# Shaping a nanobody against a Fusarium cyanovirin-N domain protein

The target was a cyanovirin-N domain-containing protein from the fungus Fusarium. Its binding site combined exposed hydrophobic side chains with polar loop residues.

Target sequence: MKTTIFASAAATIIGFTSGTMANHCSWDFYEGPIFRKWLVIGSGVDDIPARCGGFWDGMNNKNFHGACGALTSTNCGKDKNGDMVINFTSLSGCNSGHVESAWWEATKNKFGAIKCK

Starting nanobody (VHH): EVQLLESGGGEVQPGGSLRLSCAASGFTVSTSVLSWYRQAPGKQREWVSTILPNGRLFYAESVKGRFTISRDNAKNTLYLQMSSLRAEDTAVYYCATFLPEPDPSGKIEIRKYWGQGTLVTVKP

Modelled complex:
Amino acid sequence: MKTTIFASAAATIIGFTSGTMANHCSWDFYEGPIFRKWLVIGSGVDDIPARCGGFWDGMNNKNFHGACGALTSTNCGKDKNGDMVINFTSLSGCNSGHVESAWWEATKNKFGAIKCK
Amino acid sequence: EVQLLESGGGEVQPGGSLRLSCAASGFTVSTSVLSWYRQAPGKQREWVSTILPNGRLFYAESVKGRFTISRDNAKNTLYLQMSSLRAEDTAVYYCATFLPEPDPSGKIEIRKYWGQGTLVTVKP
């Protein structure tokens, strides 16, 4: 799937300067309003296997109160460009704050934050 | 084996009411995502309503205020109470569930299960 997800994301990317690759986070509804399918891309991330594990651990945060449900269609790894790519499907109660928090826990803010849209 | 069996369809006058039932087996209704869909003749199947495991409810705009989704966990059964029925509600109604299951490669994916459908006809 192409990150053309991005309707507004394309416009946001146009605003970037200084060769900084933006991290990316987006979601779409799946099966009506029931699920969300997520895409997270991190640029410049080191030790991707460990960060993947940390991200999944962060998504198991008990303070989410089950809002994300059991995650399905999961993938986390390095793509052809060396970027970290995360895909998963959650219940629609899972919101940007949940995913952004899991990213922060996985990366400790070393590679920039994500802002999901 | 996961099975869904709809019942309660029939003919009704405009403004009338019907209650559809969906008896489930092979999985637990109370911990599952459950939905109603409908398919009018010559049209694609469309989503009608969903109940989540935590009890949160969703409705298509076309049925809000007229249809109520509910479940009876003791009977392992999903319901759709339909009121103020209109001719455009004529369709085959399907219940569905979405269960996380391993695919052939072992990856956990959502698998969709459908009942056989029950016909609702609202007379002109």

At the start, the binder's Trp47 rested on target Pro33, its Val33, Thr50 and Phe98 gathered around target Ile34, and its CDR3 stretched from target Glu31 across Phe35 to the loop carrying Ser73. Numbering runs sequentially along each chain.

All structures and binding effects here were predicted by computer, and none was measured. Each candidate added swaps to the best binder so far, called the reference, and was compared with it.

## 1. T50D/R56S

In CDR2, Thr50 lay against target Ile34, while Arg56 grazed target Gly93. Predicted binding was essentially unchanged, and the reference stayed. Asp50 still met Ile34 and Ser56 had no lasting contact, suggesting that the arginine's light touch mattered little.

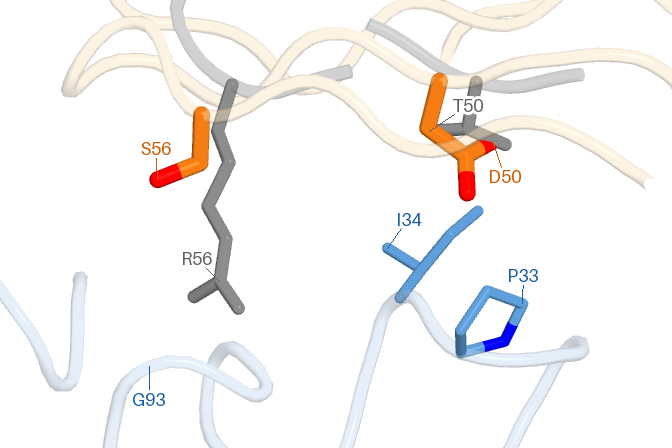
T50D/R56S near target Pro33, Ile34 and Gly93, with old side chains gray, new ones orange and target residues blue. Throughout, dashed lines are the polar contacts of just the one model drawn; some don't hold up in repeat predictions, and the text doesn't count them.

## 2. P100Q/K112R

In CDR3, Pro100 brushed target Thr72, and Lys112 formed a salt bridge with target Glu31. The candidate ranked lower. It could not be placed reliably on the target, so the cause was unclear, though losing proline's rigidity or enlarging the charged group may have unsettled the loop.

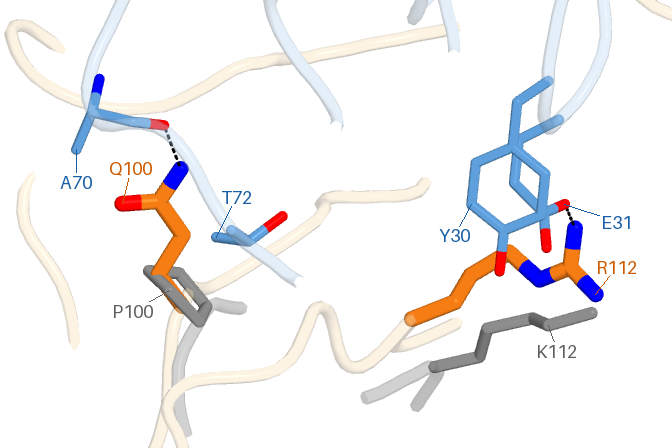
P100Q/K112R near target Glu31 and Thr72.

## 3. F58L

Phe58 in CDR2 only skimmed target Ser92. With leucine, predicted binding was much stronger, and this became the reference. Leu58 settled against target Pro33, probably because its smaller, flexible side chain fitted the nonpolar proline ring better than a rigid aromatic did.

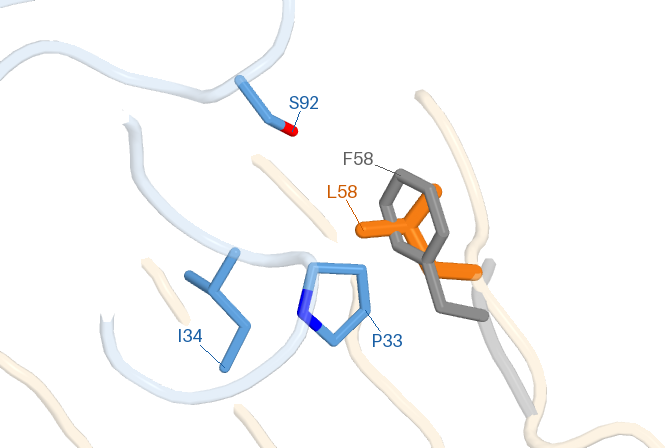
F58L beside target Pro33, Ile34 and Ser92.

## 4. S35M/R56H/F98R

The binder's Ser35 in CDR1 grazed target Ile34, Arg56 brushed target Ser92 and Gly93, and Phe98 in CDR3 covered target Glu31, Ile34 and Phe35. This combination ranked far worse and yielded no dependable complex. Putting a charge into a largely hydrophobic contact was a plausible cause, although the other swaps could have contributed.

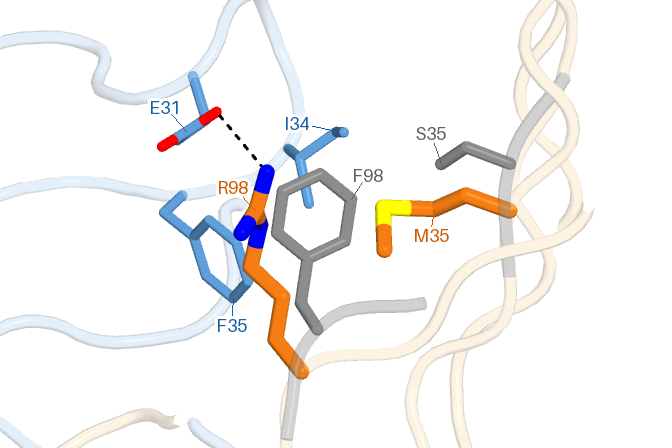
S35M and F98R with target Glu31, Ile34 and Phe35.

## 5. K112N

The binder's Lys112 paired with target Glu31. Asparagine was predicted to weaken binding sharply. Shorter and uncharged, it hardly reached the glutamate, which pointed to the salt bridge as an important anchor.

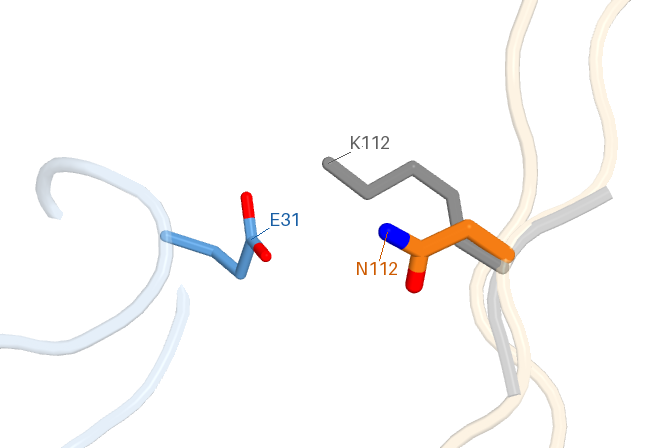
K112N opposite target Glu31.

## 6. F98V/E109T/K112H

Within CDR3, Phe98 covered target Glu31, Ile34 and Phe35, Glu109 hydrogen-bonded to target Ser73, and Lys112 paired with Glu31. The result was a much poorer predicted binder, with no trustworthy placement. Shortening all three side chains probably cost both packing and polar contacts, but their effects could not be separated.

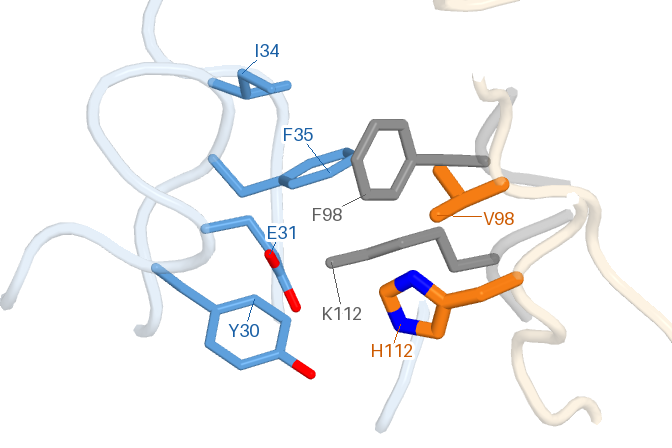
F98V and K112H, laid onto the reference's pose, near target Glu31, Ile34 and Phe35.

## 7. V33I/K107N

The binder's Val33 in CDR1 leaned on target Phe35, and Lys107 in CDR3 on target Ser73. The pair ranked far lower. Ile33 reached target Leu91 as well as Phe35, while Asn107 made no stable contact. That trade did not readily explain so large a drop.

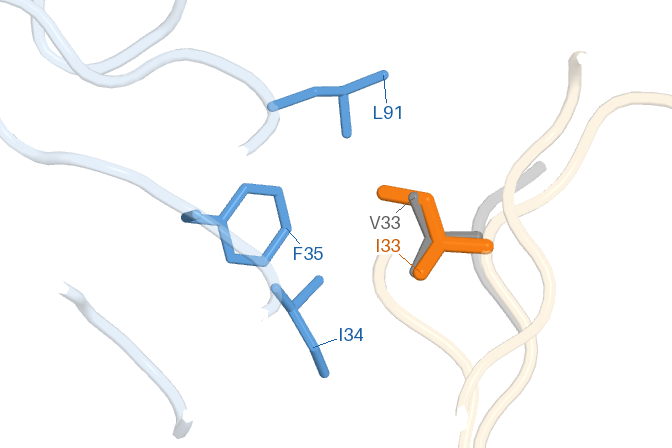
V33I among target Ile34, Phe35 and Leu91.

## 8. V33I/K107Q/I108L

The binder's Val33 and Lys107 again began on target Phe35 and Ser73, and Ile108 in CDR3 shared a backbone hydrogen bond with Ser73. Predicted binding was weaker. Yet Ile33 added target Leu91, Gln107 hydrogen-bonded to the backbone of target Thr74, and Leu108 kept the backbone bond while meeting target Thr72. These contacts left the decline unexplained.

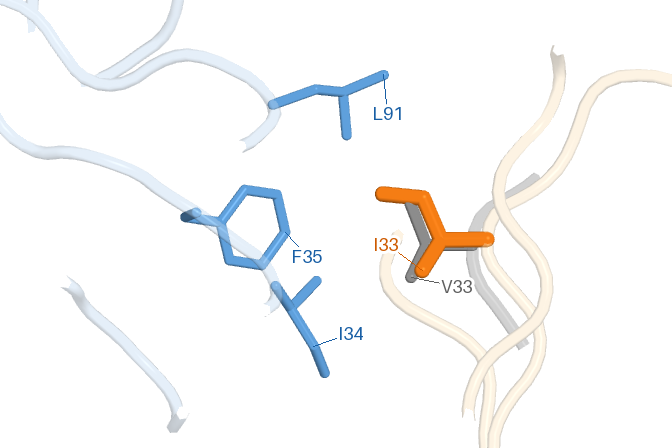
V33I with target Ile34, Phe35 and Leu91.

## 9. L58T/I110F

The binder's Leu58 sat on target Pro33, and Ile110 in CDR3 on target Phe35 and Thr72. This candidate ranked much worse. Phe110 kept both partners, but Thr58 scarcely met Pro33, and binder Val33 lost its packing against Phe35. Threonine was probably too short and polar, though the larger ring may also have disturbed the fit.

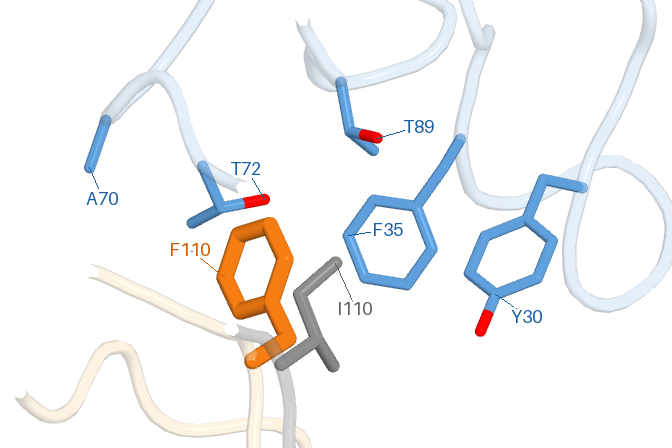
I110F near target Phe35, Thr72 and Thr89.

## 10. L58V

Here binder Leu58, resting on target Pro33, was changed alone. Valine made a far poorer predicted binder. It only grazed Pro33, and new packing between binder Ile108 and target Thr72 did not compensate. The position apparently needed leucine's reach as well as its hydrophobicity.

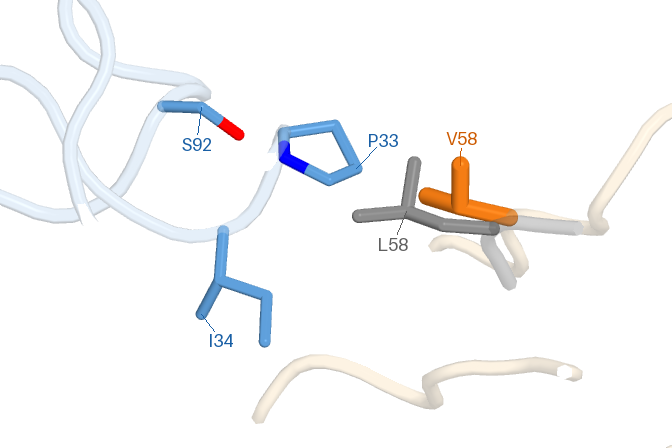
L58V beside target Pro33, Ile34 and Ser92.

## 11. V33W/I108A

The binder's Val33 touched target Phe35, while its Ile108 bonded backbone to backbone with target Ser73. Predicted binding was much weaker, and no reliable arrangement emerged. Alanine can still make a backbone bond, so crowding by tryptophan was a reasonable but untested explanation.

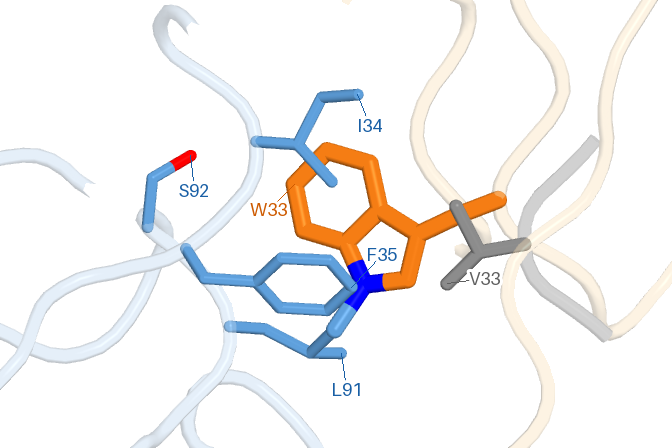
V33W among target Ile34, Phe35, Leu91 and Ser92.

## 12. R56G/I108L

The binder's Arg56 lightly touched target Ser92 and Gly93, and Ile108 held target Ser73 through its backbone. The candidate ranked higher, and both swaps entered the reference. Gly56 had no persistent contact, while Leu108 kept the backbone bond and nestled against target Thr72. Either that packing or a more flexible CDR2 could have helped.

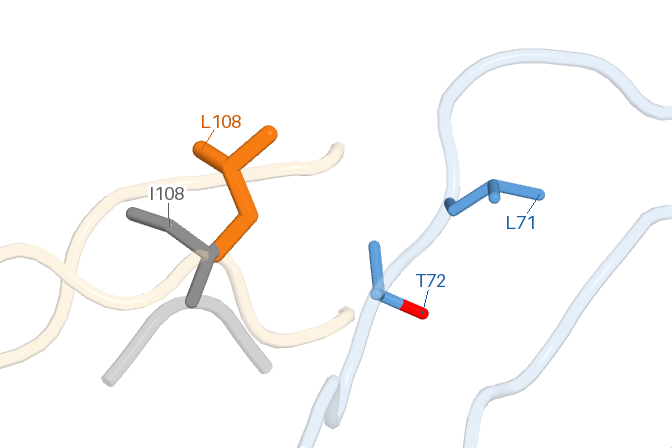
I108L next to target Leu71 and Thr72.

## 13. V33I

In this reference, binder Val33 only brushed target Ile34, Phe35 and Leu91. Isoleucine was predicted to weaken binding. It pressed more closely on Phe35 and Leu91, so lost packing was no explanation; the extra methyl group may have crowded a tight space.

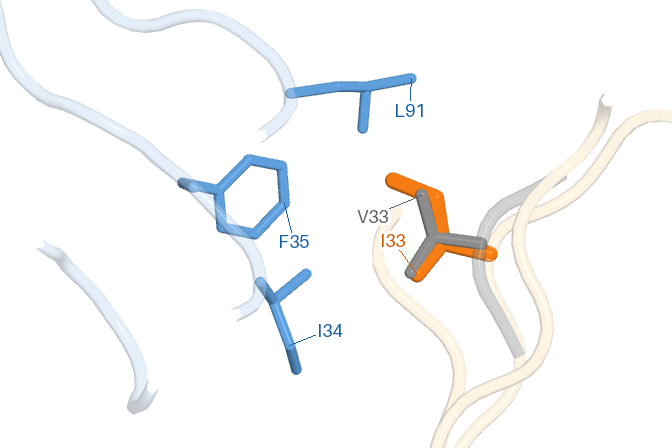
V33I facing target Ile34, Phe35 and Leu91.

## 14. E109L

The binder's Glu109 lay against target Ser73 and hydrogen-bonded to it. The leucine version ranked worse. Leu109 preserved the packing, but its side chain could not accept a hydrogen bond, which was the likely cost.

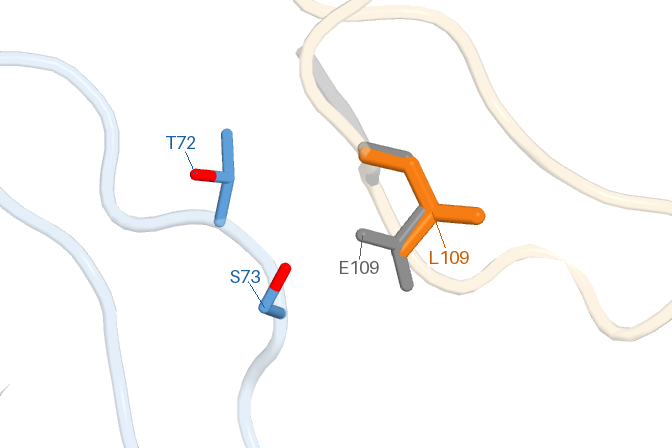
E109L alongside target Thr72 and Ser73.

## 15. L58Y/E109I

The binder's Leu58 covered target Pro33, and its Glu109 bonded to target Ser73. Together, the swaps were predicted to weaken binding greatly. Tyr58 found no steady partner and Ile109 merely skimmed target Thr72 and Ser73, although binder Lys112 gained packing against target Glu31. Losing the proline contact and the serine bond together probably explained the fall.

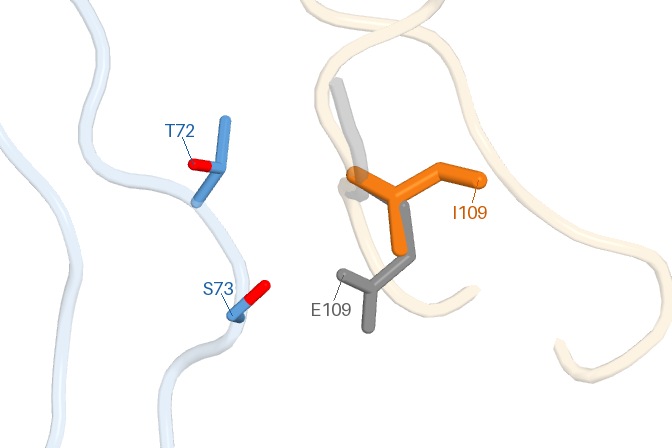
E109I alongside target Thr72 and Ser73.

## 16. L52Y/K107Y/I110N

Leu52 in CDR2 grazed target Ile34, Leu91 and Ser92. In CDR3, Lys107 touched target Ser73 and bonded to the Thr74 backbone, while Ile110 lay on target Phe35 and Thr72. This was a better predicted binder and became the reference.

Tyr52 packed against Ile34 and Leu91 and hydrogen-bonded to the Ile34 backbone. Asn110 kept isoleucine's partners and added a hydrogen bond to Thr72, whereas Tyr107 only brushed Thr74. Elsewhere, binder Asn54 gained a bond to the backbone of target His65 and contact with Gly66, while binder Pro53 and Leu108 lost their packing on Leu91 and Thr72, respectively. The new hydrogen bonds plausibly outweighed the losses, though no single swap could take the credit.

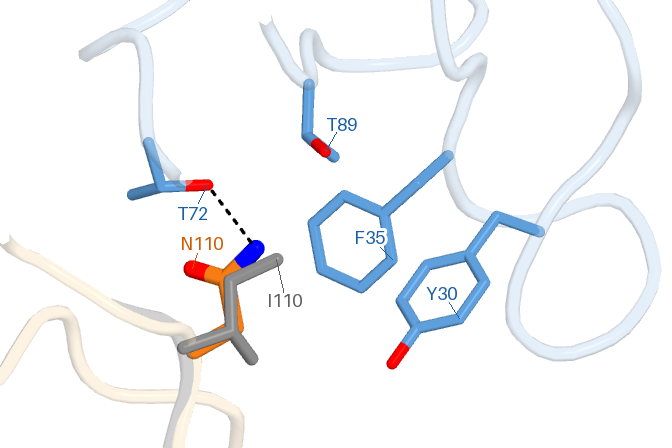
I110N near target Tyr30, Phe35, Thr72 and Thr89.

## What this target wants from a binder

Candidate 16 was the best overall. It carried L52Y/R56G/F58L/K107Y/I108L/I110N and ranked far higher than the start, with a confidently predicted interface.

Final nanobody: EVQLLESGGGEVQPGGSLRLSCAASGFTVSTSVLSWYRQAPGKQREWVSTIYPNGGLLYAESVKGRFTISRDNAKNTLYLQMSSLRAEDTAVYYCATFLPEPDPSGYLENRKYWGQGTLVTVKP

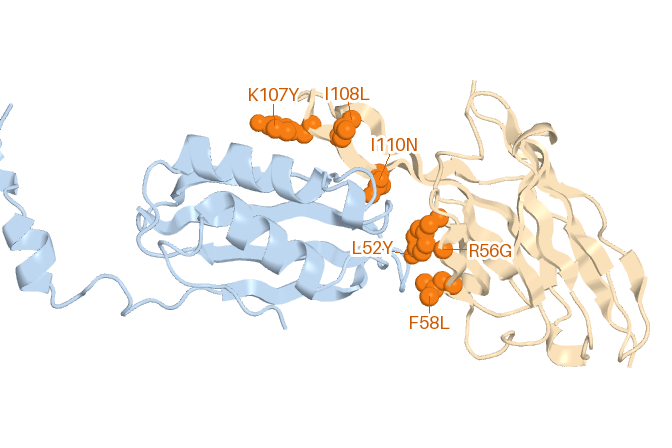
The final complex, with the target pale blue, the binder pale orange and side chains that differ from the start as orange spheres.

The predictions favored well-fitted hydrophobic cover over target Pro33, Ile34 and Phe35. The clearest preference was leucine at binder position 58, with Val33, Trp47, Thr50 and the aromatic Phe98 completing that surface. Around it, they favored polar partners: Lys112 for target Glu31 and Glu109 for target Ser73, beside the backbone bond from Leu108. The binder's Tyr52 and Asn110 combined packing with hydrogen bonding, though they were supported only as part of a group.

The swaps to avoid, by these predictions, were those that shortened binder Leu58, enlarged Val33, removed the charge of Lys112 or made Glu109 nonpolar. Aromatics at position 58 and combinations that replaced Phe98 also fared poorly. Added contact alone did not ensure stronger predicted binding: side chains seemed to need the right size and chemistry for the patch they faced.